Engineer: The target is the phosphate regulon transcriptional regulatory protein PhoB from Eubacteriales, possibly just one domain: MWGNPSVNEYREFELKNVHIYCGSQSVEVSGNEIALTRLEYQFLVYLAEHENKAISREELLNEIWQIEYPIETRATDDTVKRLRKKLKEAQAQIQIETIRGFGFIIKKNKA

The starting design is an 89-residue minibinder: QNFIDQMEERYERAARRLRGRKRRILERIFRNIMQLFREEMRFYEQELEAARQQQQQQEEEEEEILSTITDVQPSFMDLLLSAINRLLQ

Predicted starting complex, target first:
């Protein structure tokens, strides 16, 4: 009954100087590839797919860690800290913002 | 390997204290945590090997990678311990 659905892995996201290529699971900042772990990459892609939407820590834990049980943890914060550092070092013109007590967001028009 | 043994010991101790659905949930969570941990470590191991092949350029890069590994390992242990604590309440 359930067939293998077509996953469109040709998706590309461009957020200012950051390009995300889902087919190769790679990210470039100003044309230069940056090295992200699987967790960092999936974190970035998920926020980019939901630009301007605050995504809860629980939703990220479920979607990225595959943990479908409500657990209070700093795992998402630890991952975003490393991701932010890499984006800053590459001079990315996007920022992942923390929504205190809730989760994270990438805003479309944030400097 | 010592860190993986530590995670397995904490998991096994907690699993013996759980029954039924909560034990099965912990087993699934532990499998996911370990799979993600091994993937994260593989990434850093590859970076370490690449840095060694360019040794004349950046010994600082090698030390930074090793430092990141020492930060990442506790993060996975903390996640496991948080799951254990939640399920044992």
């Amino acid at each position: 009954m359930w067939g293998n659905p077509s996953v469109n892995e040709y998706r590309e996201f461009e957020l200012k100087n950051v390009h995300i290529y889902c087919g190769s699971q790679s990210v470039e900042v100003s044309g230069n590839e940056i090295a992200l772990t699987r967790l960092e990459y999936q974190f970035l892609v998920y926020l980019a797919e939901h630009e301007n939407k605050a995504i809860s820590r629980e939703e990220l834990l479920n979607e990225i860690w595959q943990i479908e049980y409500p657990i209070e943890t700093r795992a998402t914060d630890d991952t975003v800290k490393r991701l932010r550092k890499k984006l800053k070092e590459a001079q990315a013109q996007i920022q992942i913002e923390t929504i205190r007590g809730f989760g994270f967001i990438i805003k479309k028009n944030k400097a | 390997q010592n860190f993986i043994d530590q995670m397995e010991e904490r998991y096994e101790r907690a699993a013996r204290r759980l029954r039924g659905r909560k034990r099965r949930i912990l087993e699934r969570i532990f499998r996911n945590i370990m799979q993600l941990f091994r993937e994260e470590m593989r990434f850093y191991e590859q970076e370490l090997e690449a840095a060694r092949q360019q040794q004349q350029q950046q010994e600082e890069e090698e030390e930074e990678i090793l430092s990141t590994i020492t930060d990442v390992q506790p993060s996975f242990m903390d996640l496991l311990l948080s799951a254990i604590n939640r399920l044992l309440q």

Where do they meet?

Analyst: The binder's second and third helices cover the target's A35 to E40, much of W65 to A75, and a charged helical face including D78, R82 and K85. All structures and binding effects here are computed, not measured.

Engineer: Round one changes the binder with F43->V, Y44->T and L87->E. F43 lies against target A35, L36 and T37, Y44 against T37, and L87 against Y69. What happens?

Analyst: It ranks far lower, with no reliable placement on the target. Shrinking both aromatics and charging a nonpolar contact probably costs too much buried surface.

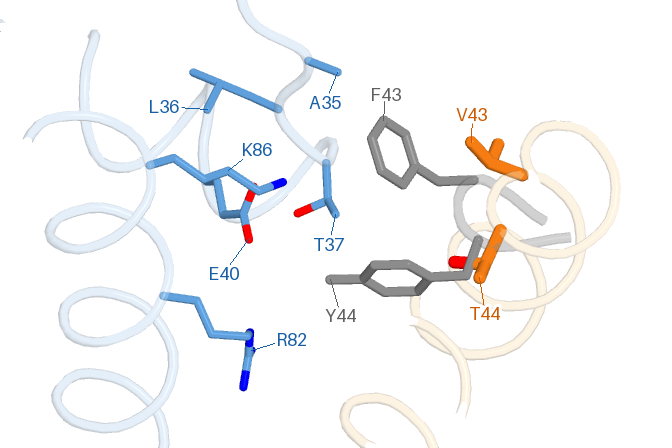
F43->V and Y44->T near target A35, L36 and T37, overlaid on the earlier pose, with old side chains gray, new ones orange and target residues blue. The close-ups each come from a single predicted structure, whose polar contacts are dashed; only those that persist from model to model count as bonds in the text.

Engineer: Back on the starting design, what about L36->A and L79->E? Binder L36 touches target L39 and W65; L79 touches I67, T73 and A75.

Analyst: Predicted binding is much weaker, and the docking is uncertain. Alanine may leave a cavity, while glutamate would be costly to bury in this largely nonpolar patch.

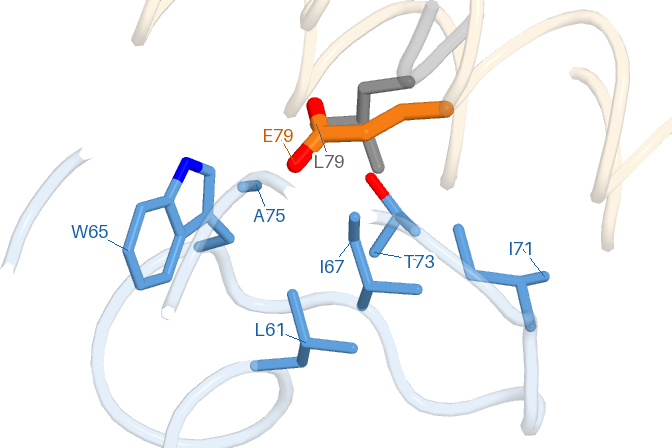
L79->E among target W65, I67, T73 and A75.

Engineer: Next are E64->A and L87->N. Binder E64 forms a salt bridge with target K85 but sits near the like-charged E89; L87 rests on Y69.

Analyst: The pair underperforms in silico. A64 loses the bridge, N87 hydrogen-bonds to Y69, and binder L36 trades target L39 for I64. Either lost charge pairing or lost nonpolar cover could be responsible.

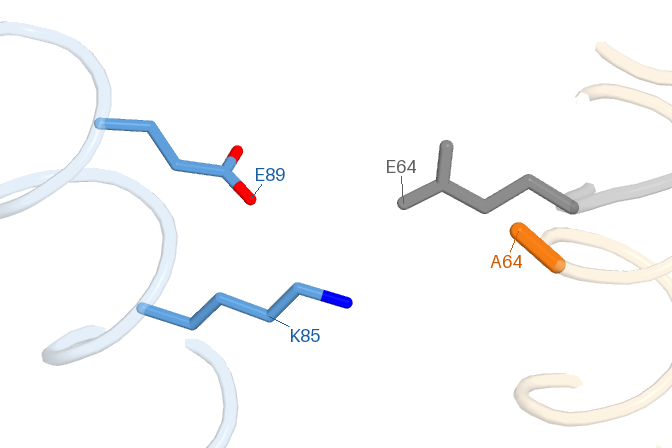
E64->A near target K85 and E89.

Engineer: And V72->A with R86->Q? Binder V72 meets target R82, while R86 lies along Y69 and hydrogen-bonds to the P70 backbone.

Analyst: That is inferior by the score. Neither replacement keeps a lasting contact, probably because both are too short.

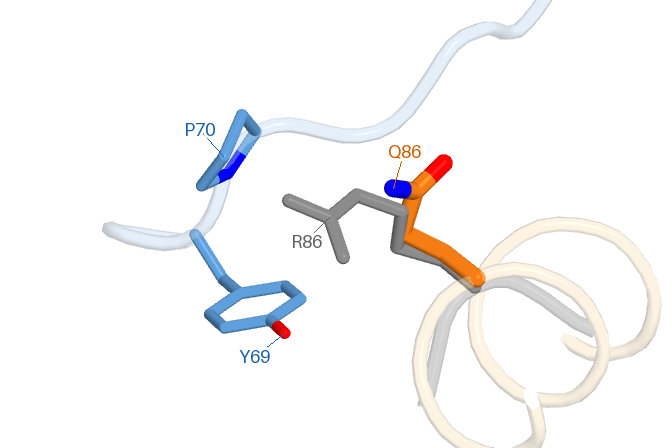
R86->Q beside target Y69 and P70.

Engineer: Round five brings D5->E and Q53->N, in the binder's first and second helices. Neither original residue consistently touches the target.

Analyst: It ranks higher and becomes the working design. The new residues also stay off the target, so contacts don't explain the gain.

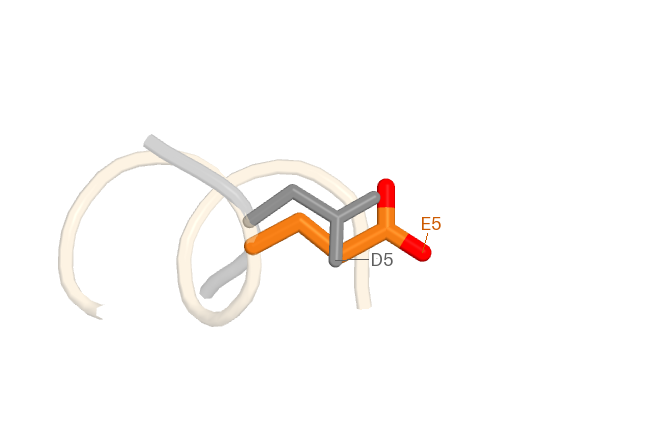
D5->E, with no target residue close enough to draw.

Engineer: What of I29->T, E40->K and R86->Y? Binder I29 touches target I67, and R86 holds Y69 and P70. Binder E40 nestles against T37 and L39, hydrogen-bonding to T37 and the L39 backbone.

Analyst: The set is predicted to be very damaging, and no trustworthy complex emerges. Lysine cannot accept hydrogen bonds as glutamate does, though the other changes may hurt too.

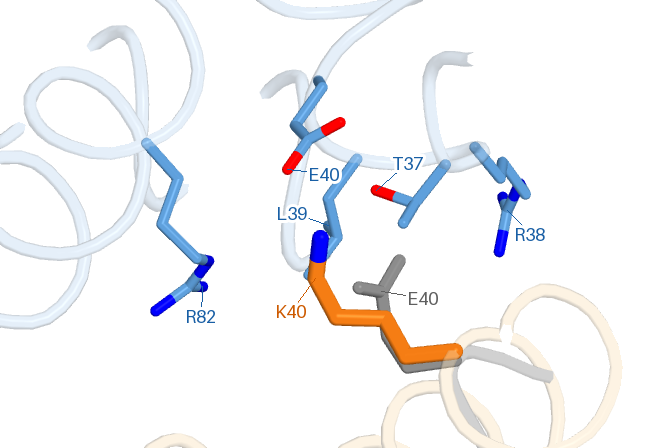
E40->K near target T37, R38 and L39, overlaid on the earlier pose.

Engineer: Now N32->S, E39->R, Y44->F and E64->K. Binder N32 hydrogen-bonds to the target's Q66 backbone, E39 pairs with R38, Y44 contacts T37 and target E40, and E64 pairs with K85.

Analyst: Predicted binding is much weaker. S32 bonds to the W65 backbone instead, F44 keeps only T37, and K64 disengages. R39 hydrogen-bonds to target Q42 but crowds R38, so repulsion replacing attraction is one likely cost.

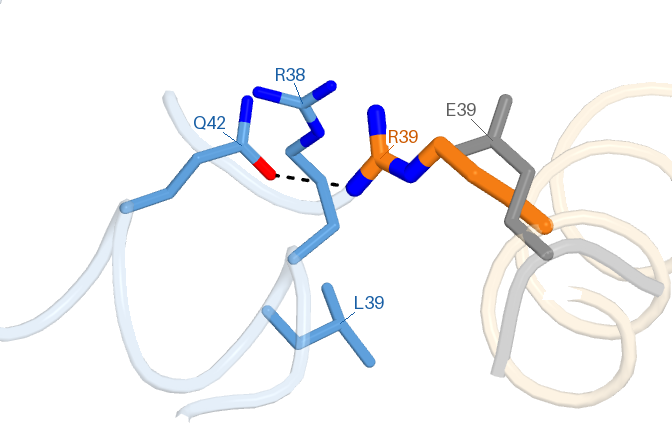
E39->R beside target R38, L39 and Q42.

Engineer: How do F43->R, S75->K and F76->K fare? Binder F43 covers target A35 to T37, S75 hydrogen-bonds to target D78, and F76 touches L39.

Analyst: They fall far lower in the ranking, and the model cannot settle on a binding position. Positive charges near target R38, replacing aromatic surface, plausibly disrupt the fit.

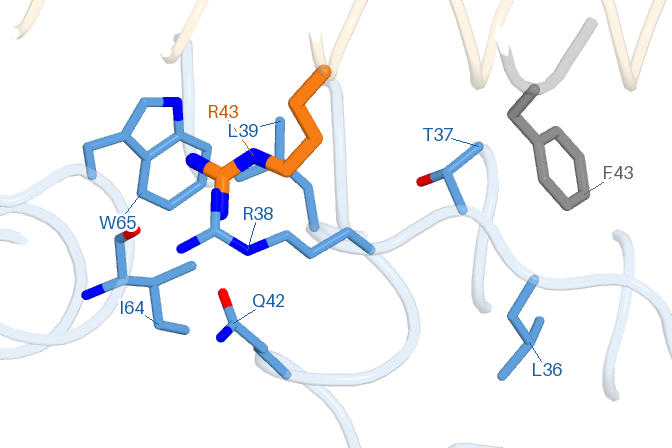
F43->R with target L36, T37 and R38, overlaid on the earlier pose.

Engineer: Round nine has I25->R, I29->E, E39->R and F43->L. The binder's isoleucines touch target Y69 and I67 respectively, E39 pairs with R38, and F43 covers the A35 loop.

Analyst: This underperforms badly in silico, with no dependable pose. Charging nonpolar contacts and reversing a salt bridge could each do harm, so leucine's own effect is hidden.

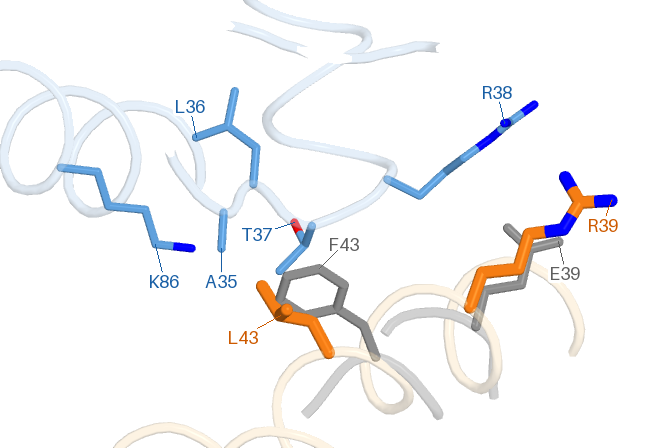
F43->L and E39->R near target A35, L36, T37 and R38.

Engineer: What if F43->L comes with only E40->H? Binder F43 lies on that loop, and E40 bonds to target T37 and L39.

Analyst: The design is far inferior by the score, and its placement is doubtful. Histidine may miss glutamate's hydrogen bonds, or leucine may cover the loop less well than a flat ring.

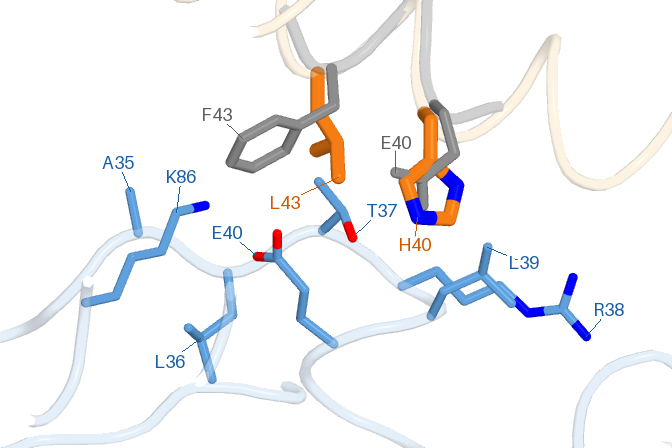
E40->H and F43->L near target A35 through E40, overlaid on the earlier pose.

Engineer: Then I25->L and E64->N, where the binder touches target Y69 and bridges to K85, respectively?

Analyst: They are predicted to be tolerated, ranking about level, and the working design stays. L25 still touches Y69, N64 loses the bridge, and binder Y44 gains a hydrogen bond to K86. The bridge looks dispensable, perhaps because nearby E89 offsets it. That points tentatively to L87->N as round three's problem.

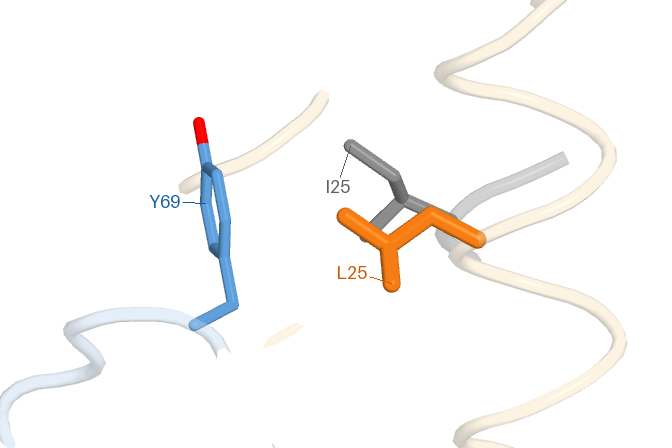
I25->L against target Y69.

Engineer: Consider E27->R in the binder's second helix, with E62->I, T70->R and P74->A in its third. None of those positions has a persistent target contact.

Analyst: Together they outperform the working design in silico and are carried forward. The replacements make no lasting contacts either, though binder E40 gains a bond to the target's R38 backbone. Removing proline may steady the helix, or the more positive charge may help.

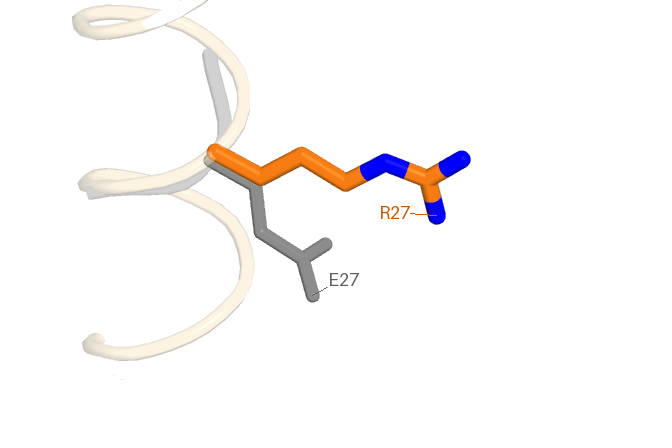
E27->R, with no target residue close enough to draw.

Engineer: Next come E12->R, N32->L and E45->N. Of these binder residues, only N32 engages the target, through the Q66 backbone.

Analyst: Predicted binding is stronger, making this the working design. L32 rests against Q66, while R12 and N45 stay clear. Binder Y44 hydrogen-bonds to target E40 and K86; binder E40 loses its backbone bonds and approaches target E40. Leucine may usefully extend the nonpolar surface, but its contribution isn't isolated.

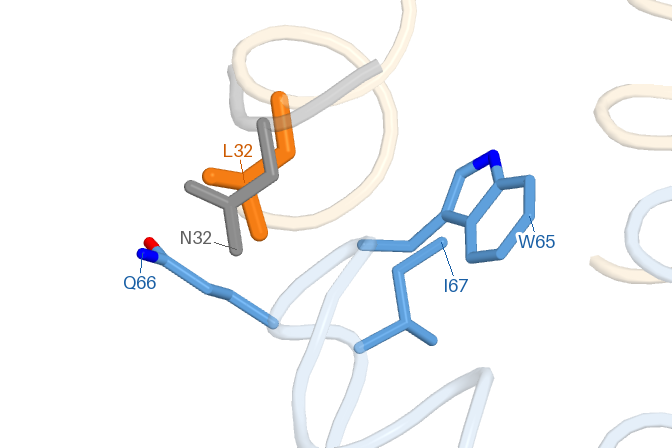
N32->L beside target W65, Q66 and I67.

Engineer: What about E59->Q and D78->N, in the binder's third helix? Neither acid regularly contacts the target.

Analyst: That variant ranks lower. The amides make no regular contacts either, leaving the loss without a clear structural explanation.

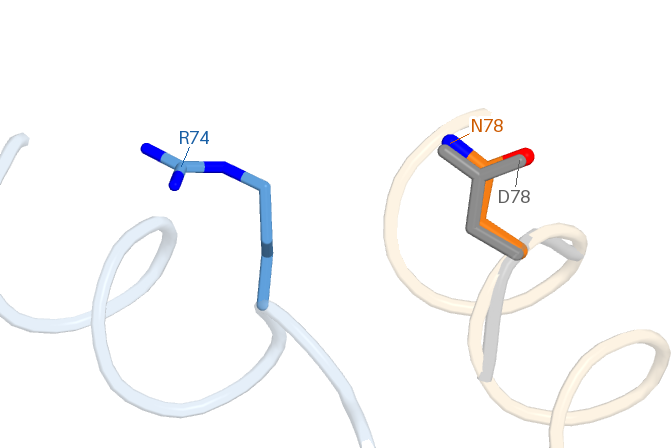
Binder D78->N near target R74.

Engineer: Round fifteen combines Y44->L, E64->Q and L79->Y. Binder Y44 contacts target T37, E40 and K86, E64 pairs with K85, and L79 sits among I67, T73 and A75.

Analyst: Predicted binding is much weaker. L44 keeps T37 without the hydrogen bonds, and Q64 only grazes K85. Y79 reaches L61, W65, I67, I71 and T73, while binder V72 leaves R82. Despite its wider reach, tyrosine may be too bulky and shift the helix.

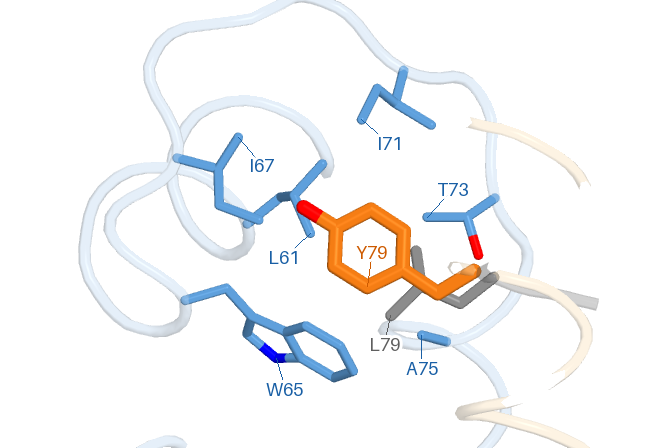
L79->Y among target L61, W65, I67, I71 and T73.

Engineer: And L36->I with S82->A? Binder L36 meets target L39 and W65; S82 hydrogen-bonds to the E72 backbone.

Analyst: The ranking is essentially unchanged, so neither is adopted. I36 keeps both partners, and A82 just brushes I71 and E72. A similarly sized aliphatic side chain seems sufficient at 36, and serine's bond appears optional.

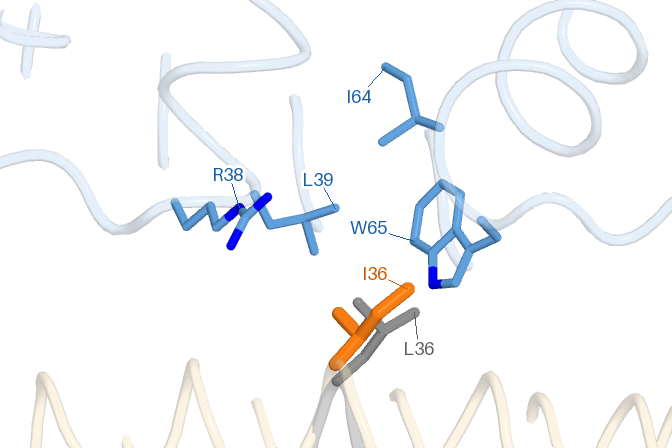
L36->I beside target L39 and W65.

Engineer: Now L36->S, R42->E and F43->Q. Binder L36 touches target L39 and W65, R42 has no stable partner, and F43 covers A35 to T37.

Analyst: These are predicted to be highly damaging. S36 hydrogen-bonds to W65, Q43 bonds to the A35 and T37 backbones, and E42 remains unengaged. The new polar bonds probably cannot repay the lost hydrophobic burial.

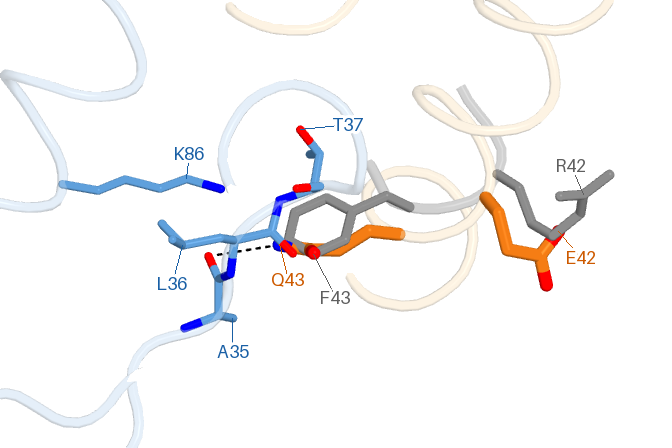
F43->Q and R42->E near target A35, L36 and T37.

Engineer: What happens with L36->F, E47->D and V72->E? Binder L36 contacts target L39 and W65, E47 skims A35, and V72 leans on R82.

Analyst: The variant ranks far lower. F36 keeps both partners, D47 loses contact, and binder Y44 loses its hydrogen bonds. E72 forms a salt bridge with R82 but approaches target E40. That repulsion, or crowding from phenylalanine, may outweigh the bridge.

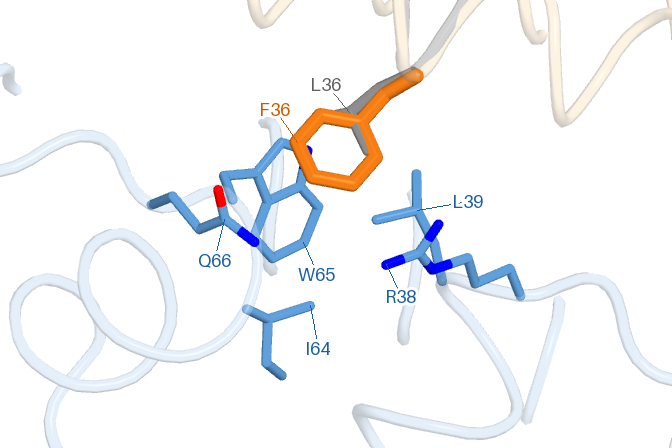
L36->F near target L39, I64 and W65.

Engineer: Which design is best overall?

Analyst: The one from round thirteen, which ranks far above the start and has a confidently predicted interface. It carries D5->E, E12->R, E27->R, N32->L, E45->N, Q53->N, E62->I, T70->R and P74->A, of which only position 32 steadily touches the target.

Its sequence is: QNFIEQMEERYRRAARRLRGRKRRILRRIFRLIMQLFREEMRFYNQELEAARNQQQQQEEEIEEILSTIRDVQASFMDLLLSAINRLLQ

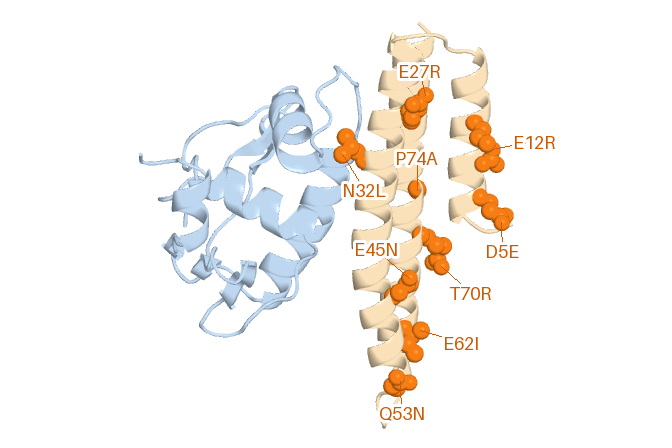
The final complex, with the target pale blue, the binder pale orange and side chains differing from the start as orange spheres.

Engineer: So what does this target want from a binder?

Analyst: Changes came in groups, so individual preferences are inferences. The predictions favor a nonpolar core: leucine or isoleucine at binder 36 against target L39 and W65, phenylalanine at 43 over A35 to T37, and leucine at 79 by I67 and A75. Aliphatic residues at binder 25, 29, 32 and 87 cover target Q66, I67 and Y69, with valine at 72 against R82.

Around that core, they favor binder E39 opposite target R38, binder E40 bonding to T37, Y44 reaching target E40 and K86, and R86 along Y69 and P70. The polar bonds from binder 64 and 82 look negotiable. They disfavor shrinking or charging the core, bulky rings at 36 or 79, positive charge facing target R38, and trading nonpolar burial for extra hydrogen bonds.